# Reading an antibody interface on a Flavobacteriales nucleotidyltransferase domain

Our target was a nucleotidyltransferase domain-containing protein from Flavobacteriales, and the sequence used may be just one domain of it. The site was a helical surface mixing hydrophobic and acidic side chains, together with a neighbouring strand and loop.

Target sequence: MLKNLIAKDREGFKHLCETHEVASLHAFGSSVAGDFNESSDVDLIVDFKAKDPLRFGELMLALWDKLEGFFGRKVDLLTLRSVKNPVMLSEIDRTKLLVYDGSQAQVLV

The binder was an antibody Fv, with residues numbered sequentially along each chain rather than by an antibody convention.

Starting design: VH: EVQLQQSGAEVVRSGASVKLSCTASGFSIRRYFLHWVKQRPEKGLEWIGWIVGNVFTHYVPKFQGKATMTADTSSNTAYLQLSSLTSEDTAVYYCNATREKDNSLSDYWGQGTLVTVSA VL: DIVMTQSQKFMSTSVGDRVSITCKASQNIDDKFAWYQQKPGQSPKLMIYSASKLYTGVPDRFTGSGSGTDFTLTISNMQSEDLADYFCQQSQKAPKTFGAGTKLELK

Structure prediction before any mutation:
């Protein structure tokens, strides 16, 4: 389960989100499903506190690399606005799970 | 060898759309900031916006609704679509790839694509 | 938008001269500043980044200086291949913006 990967280094995960100005981070799809395993990609949706689009993009790529390092596997990092496929939007709405709340600097899994 | 190869010149009618391409070799576009820049002699260089990690887009407000940026990592190609073309859209369009938000050690430019909008 | 102003549109020069091109930002951009060179029919070529750092392959006769709002590109011992348009650019805040350019011409 994804929460078990985060629990291995909860403070490291919190620090990573804090230092990248994460406003919220959600997991979705197979990352929250019961069939999540060692070959599963990690599917995440991020929002950042930054308002400036240049800063937002900078944080996006930097966090993406760090999350792949943290989880030791491929991460698909999205923003909600970037998702155009209605099937994927439905999957996200059905399954999404908040894992980090930047307003309270709090890991929630 | 690092290269950005852009599609060829276009002559298109006013009101039509055009889709320009920019294919990278020597690096993966997923890992880069991909910019589009418009150049007209009297208006100089104008940043249209960027697509980052082939998912995050930002457009300068004057280009919202005019420009659509997409990318395809399987072909390592970025696209710029321009819609509802007018004479104001006649320009050279460059793709530009940077490894960082700011200009830095990796700054690659395509050769430019001339778009000419005819009445 | 941050306006980048190059007050001289043209500069006459000779081979061997020392040439200075200036650019002024409408607000503080720290060192988020670059100089580009462009020759006719070619794409822009990065010369200086982070206000003063030389891009790979650029001759050391090119020097960038300044920070905040006032920036200068200096070419010592100008060569014929340096005849081009020179544009400044800021990347501190969206939208990224360019100066209108300064064209170096032979006297």

Every structure and every verdict on binding here was computed, and none was measured. Each variant was compared with the template, meaning the best design up to that point.

## 1. Heavy-chain W50K

The heavy-chain mutation W50K ranked far lower than the starting design, which remained the template. Trp50, in CDR-H2, had rested against the target's Leu54 and Gly57. With lysine there, the complex could not be modelled reliably. A glycine leaves a helix surface open to a broad ring, and a thin, charged chain was probably a poor substitute.

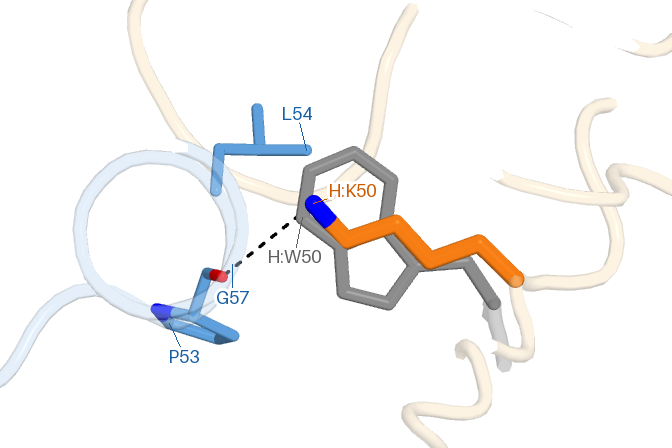
Heavy-chain W50K is shown near target Pro53, Leu54 and Gly57, with the old side chain gray, the new one orange and target residues blue. Only one of the repeated predictions is pictured each time, with dashes for its possible hydrogen bonds; the text goes by what most predictions agree on, which may be fewer bonds.

## 2. Heavy-chain V52Y and light-chain A94N

Pairing heavy-chain V52Y with light-chain A94N gave a far lower rank, and the template stood. Val52, in CDR-H2, had touched the target's Gly57 and Leu61. Ala94, in CDR-L3, had lain against target Pro53 and Leu54, with a backbone hydrogen bond to Asp52. No trustworthy pose emerged. Tyrosine may have been too bulky for the valine's place, but neither mutation was tested alone.

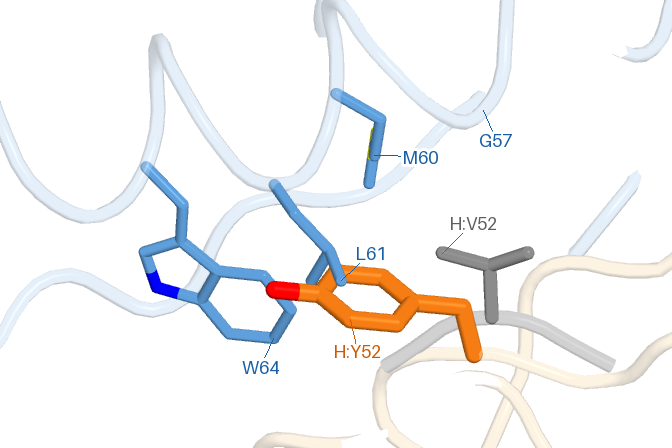
Heavy-chain V52Y, with the variant laid onto the earlier pose, is shown beside target Gly57, Met60, Leu61 and Trp64.

## 3. Light-chain K32R

Light-chain K32R ranked higher and became the template. Lys32, in CDR-L1, had made no lasting contact, whereas arginine formed a salt bridge with the target's Glu58. The charge was unchanged, so the likely advantage lay in arginine's longer reach and its flat guanidinium group, which pairs well with a carboxylate.

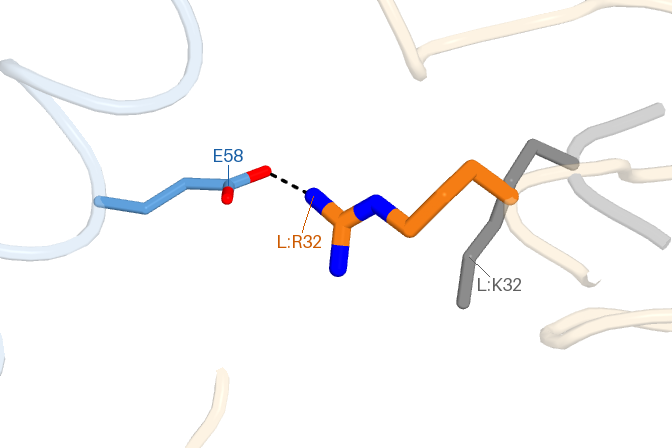
Light-chain K32R is shown with target Glu58.

## 4. Heavy-chain F33Y and light-chain A94W

Heavy-chain F33Y with light-chain A94W ranked far lower and was dropped. Phe33, in CDR-H1, had sat against the target's Leu54, Gly57, Glu58 and Leu61, while Ala94 met Asp52, Pro53 and Leu54. The variant could not be placed with confidence. Both mutations added bulk where the surfaces already met, so either a buried hydroxyl or an oversized indole could have been responsible.

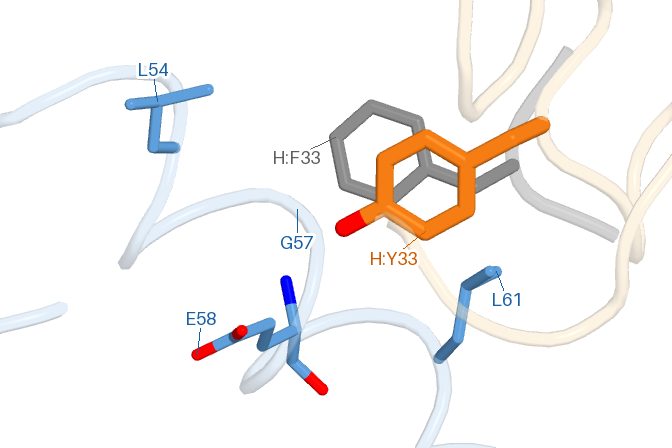
Heavy-chain F33Y is shown among target Leu54, Gly57, Glu58 and Leu61.

## 5. Light-chain R32N and K96F

The light-chain pair R32N and K96F ranked lower, leaving the template in place. Asn32 lost the salt bridge to target Glu58, and Phe96, in CDR-L3, lost the lysine's contact with target Leu54. The pose shifted. Heavy-chain Arg30 and Phe56 reached the target's Leu77 backbone and Thr79, respectively, while heavy-chain Phe33, Trp47 and Trp50 each gave up some packing. Removing positive charge near an acidic surface plausibly hurt, though the two effects could not be separated.

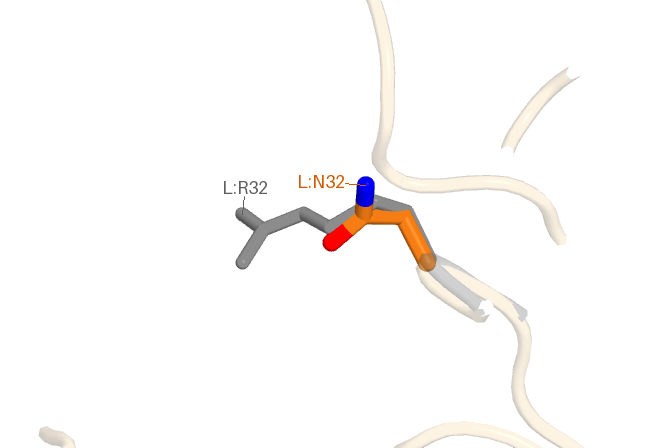
Light-chain R32N is shown with the old binder laid onto the new pose and no target residue close enough to draw.

## 6. Heavy-chain I29L

With heavy-chain I29L, the rank stayed about the same, and so did the template. Neither isoleucine nor leucine engaged the target from this CDR-H1 position. Heavy-chain Trp50 lost its contact with target Leu54 at no evident cost.

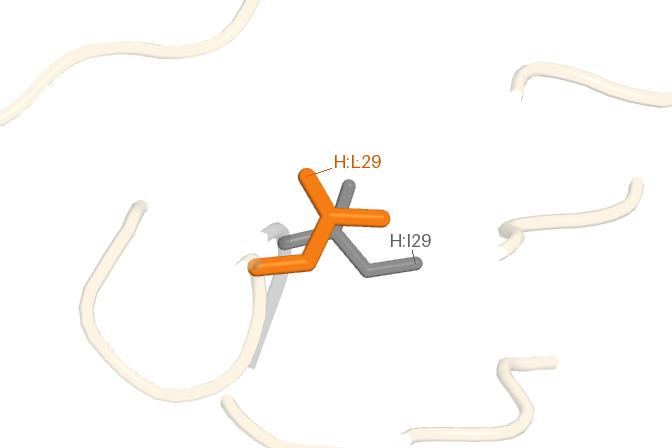
Heavy-chain I29L is shown with no target residue close enough to draw.

## 7. Heavy-chain K101I

Heavy-chain K101I ranked level with the template and was not kept. Lys101, in CDR-H3, had only grazed the target's Asp65, and isoleucine made no consistent contact. Elsewhere, heavy-chain Phe56 gained target Ser82 and Trp50 let go of target Leu54. A lysine that was merely near an acid apparently contributed little.

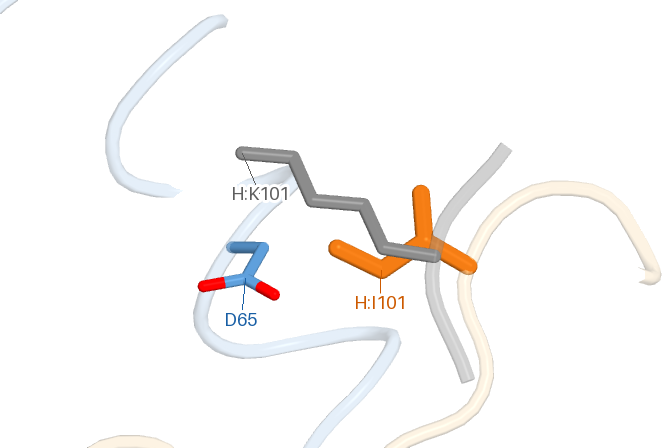
Heavy-chain K101I is shown with target Asp65.

## 8. Light-chain K93S

Light-chain K93S also ranked about the same, so the template was unchanged. Lysine and serine alike just brushed the target's Asp52 and Leu54 from CDR-L3. There had been no salt bridge to lose, which may explain why the charge was dispensable.

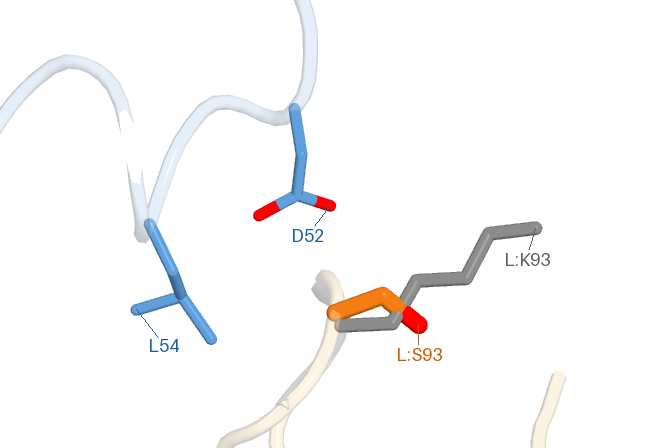
Light-chain K93S is shown with target Asp52 and Leu54.

## 9. Heavy-chain N54D and N103G, light-chain A94N

Heavy-chain N54D and N103G, together with light-chain A94N, ranked higher, and all three were carried forward. Asp54, in CDR-H2, formed a salt bridge with target Lys84 where asparagine had held no contact. Position 103, in CDR-H3, stayed clear of the target. Light-chain Asn94 gave up the alanine's contacts, retaining only a faint touch on target Leu54.

The pose moved. In the heavy chain, Arg30 hydrogen-bonded to the target's Leu77 backbone, Phe56 reached Thr79 and His58 met Leu54, while Phe33, Trp47 and Trp50 shed some packing. The new charge pair was a plausible contributor, but no mutation was isolated. A94N was evidently tolerable here, which cast suspicion on V52Y in variant 2.

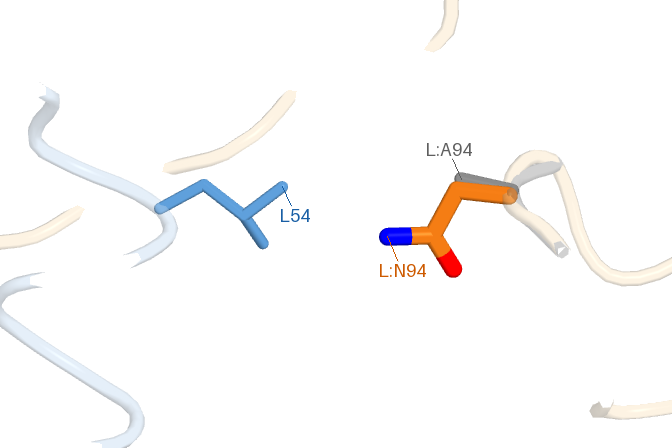
Light-chain A94N is shown near target Leu54, with the old binder laid onto the new pose.

## 10. Heavy-chain Y32F and D54Y

A far lower rank followed heavy-chain Y32F and D54Y, and both were discarded. Position 32, in CDR-H1, skimmed target Leu61 with either ring. Tyr54 lost the salt bridge to target Lys84 and found nothing in its place. Heavy-chain Trp50 and Phe56 also came off target Gly57, and His58 off Leu54. The contacts pointed toward D54Y unsettling CDR-H2, without clearing Y32F.

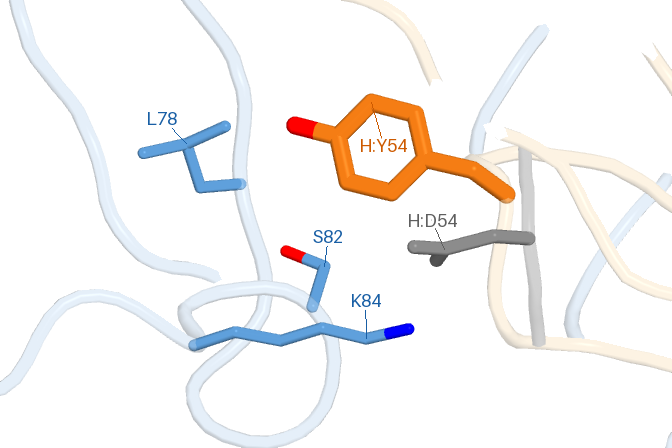
Heavy-chain D54Y is shown with target Leu78, Ser82 and Lys84.

## 11. Heavy-chain R31L

On its own, heavy-chain R31L ranked far lower and was rejected. Arg31, in CDR-H1, had lain against the target's Trp64 while forming salt bridges with Asp65 and Glu68. With leucine, no dependable pose was found. Arginine suited this spot because it could both cover an aromatic ring and pair with acids, and leucine presumably left those acids without their partner.

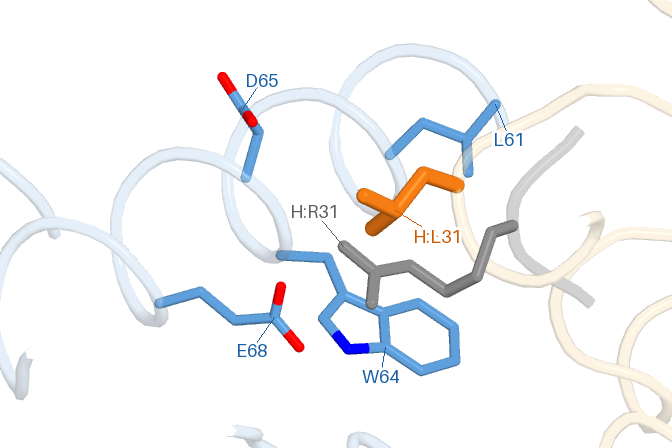
Heavy-chain R31L is shown with target Leu61, Trp64, Asp65 and Glu68.

## 12. Light-chain S91Q and K93S

Light-chain S91Q and K93S together ranked higher and gave the next template. Neither CDR-L3 position engaged the target before or after, and the only change was that heavy-chain Trp50 left target Leu54. The contacts did not explain the gain. K93S had been neutral on an earlier template, hinting at S91Q or the combination, perhaps acting through loop shape.

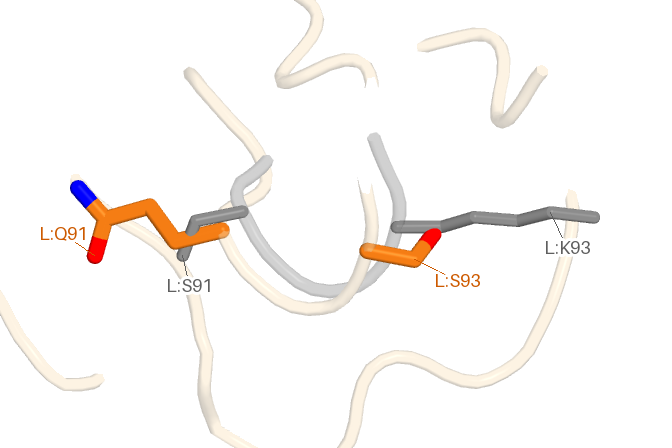
Light-chain S91Q and K93S are shown with no target residue close enough to draw.

## 13. Heavy-chain F56V and light-chain Q92Y

Combining heavy-chain F56V with light-chain Q92Y ranked far lower, so the template held. Heavy-chain Phe56, in CDR-H2, had spanned the target's Phe56, Gly57, Met60 and Thr79, but valine reached only Pro53 and Phe56. Light-chain position 92, in CDR-L3, made no contact in either form. New packing by heavy-chain Phe33, Trp50 and Lys101 did not rescue the variant, and the missing ring was the likelier cause.

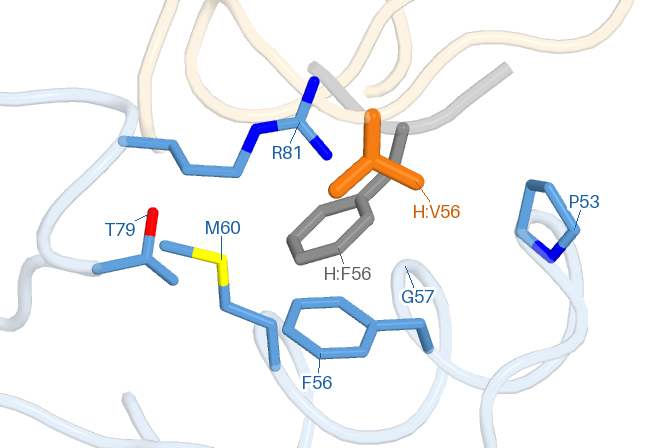
Heavy-chain F56V is shown with target Pro53, Phe56, Gly57, Met60, Thr79 and Arg81.

## 14. Heavy-chain Y32R, F33K and D54Y

The heavy-chain trio Y32R, F33K and D54Y ranked far lower and was set aside. Arg32, like the tyrosine, hardly met target Leu61. Lys33 gained a salt bridge to target Glu58 but surrendered the phenylalanine's packing against Glu58 and Leu61. Tyr54 leaned on target Ser82, whereas Asp54 in this template had only grazed Ser82 and Lys84. Heavy-chain Trp50 traded target Gly57 for Leu54, and Lys101 met Asp65. Blame could not be assigned, but a new salt bridge was not enough to carry the variant.

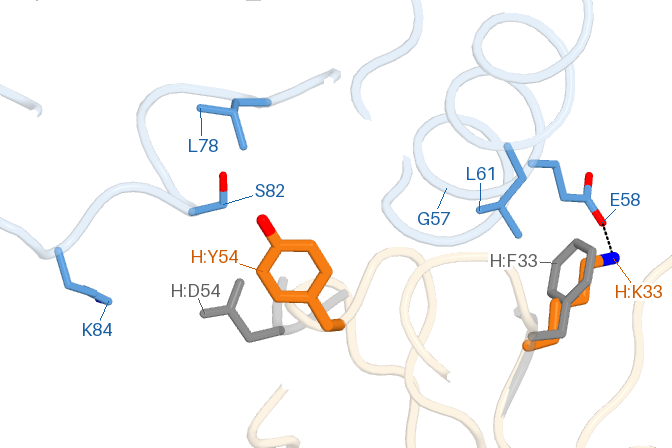
Heavy-chain F33K and D54Y are shown with target Gly57, Glu58, Leu61, Leu78, Ser82 and Lys84.

## 15. Light-chain Q92Y

Tested alone, light-chain Q92Y ranked about even with the template and was not adopted. Neither glutamine nor tyrosine engaged the target, suggesting that this mutation had been a bystander in variant 13.

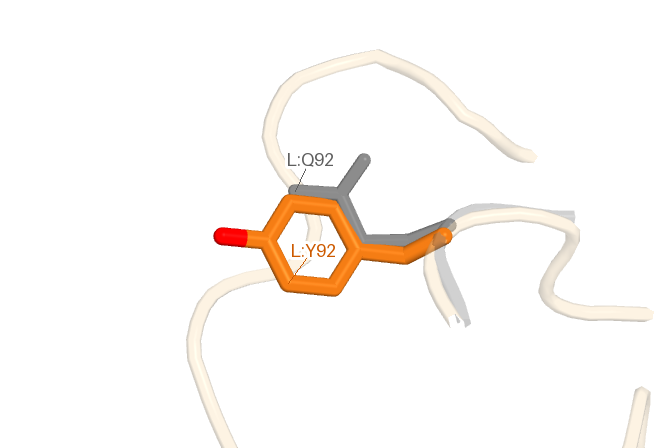
Light-chain Q92Y is shown with no target residue close enough to draw.

## 16. Heavy-chain F56V

Heavy-chain F56V by itself ranked far lower, and the template stayed. Valine kept contact with the target's Phe56 but lost Gly57, Met60 and Thr79. Heavy-chain Phe33, Trp50 and Lys101 again picked up packing, to no avail. This mutation was therefore enough to account for variant 13. Being hydrophobic did not suffice, apparently because the patch needed a ring's reach.

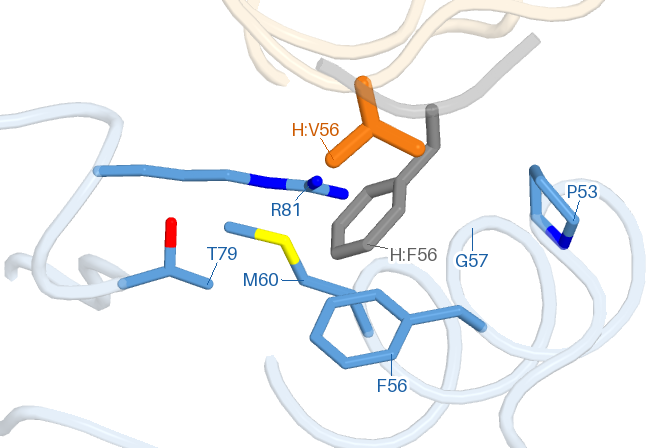
Heavy-chain F56V is shown with target Pro53, Phe56, Gly57, Met60, Thr79 and Arg81.

## What the target wanted from a binder

The best design was variant 12, which ranked far higher than the start and had a confidently predicted interface. It carried heavy-chain N54D and N103G, and light-chain K32R, S91Q, K93S and A94N.

Final design: VH: EVQLQQSGAEVVRSGASVKLSCTASGFSIRRYFLHWVKQRPEKGLEWIGWIVGDVFTHYVPKFQGKATMTADTSSNTAYLQLSSLTSEDTAVYYCNATREKDGSLSDYWGQGTLVTVSA VL: DIVMTQSQKFMSTSVGDRVSITCKASQNIDDRFAWYQQKPGQSPKLMIYSASKLYTGVPDRFTGSGSGTDFTLTISNMQSEDLADYFCQQQQSNPKTFGAGTKLELK

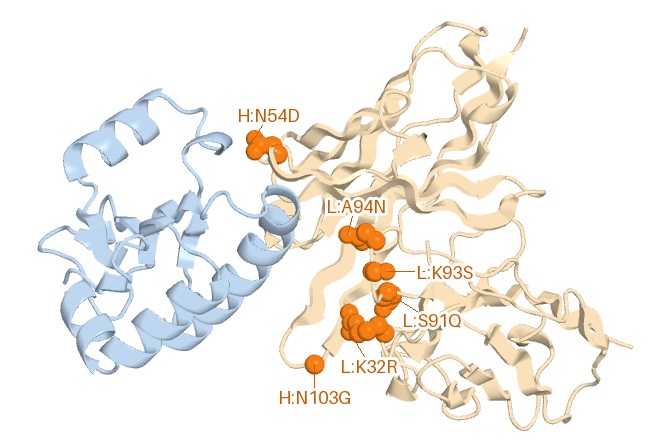
The final complex is shown with the target pale blue, the binder pale orange and the side chains that differ from the start as orange spheres.

The predictions favored a hydrophobic centre supplied by the heavy chain. Trp50 covered target Gly57, and Phe56 spread across target Phe56, Gly57, Met60 and Thr79, with single mutations supporting a large aromatic at each. Heavy-chain Phe33 and the compact Val52 met target Leu61, though they were only ever changed alongside other residues. Heavy-chain Val55 lay against target Arg81 and Ser82.

Around that centre, the predictions favored arginines facing the target's acids. Heavy-chain Arg31 had the strongest evidence, joining Trp64, Asp65 and Glu68. Heavy-chain Arg30 met Trp64, Asp76 and the Leu77 backbone, and Arg99 paired with Asp65, although neither was mutated. Light-chain Arg32 and heavy-chain Asp54 arrived in higher-ranking variants, but their salt bridges did not persist in the final model.

The changes to avoid, on these predictions, were trading the central rings for small or charged side chains and stripping the charge from heavy-chain position 31. Tyrosine at heavy-chain 33, 52 or 54 appeared only in far lower-ranking combinations and deserved caution. Single swaps at positions with little target contact left the rank about where it was.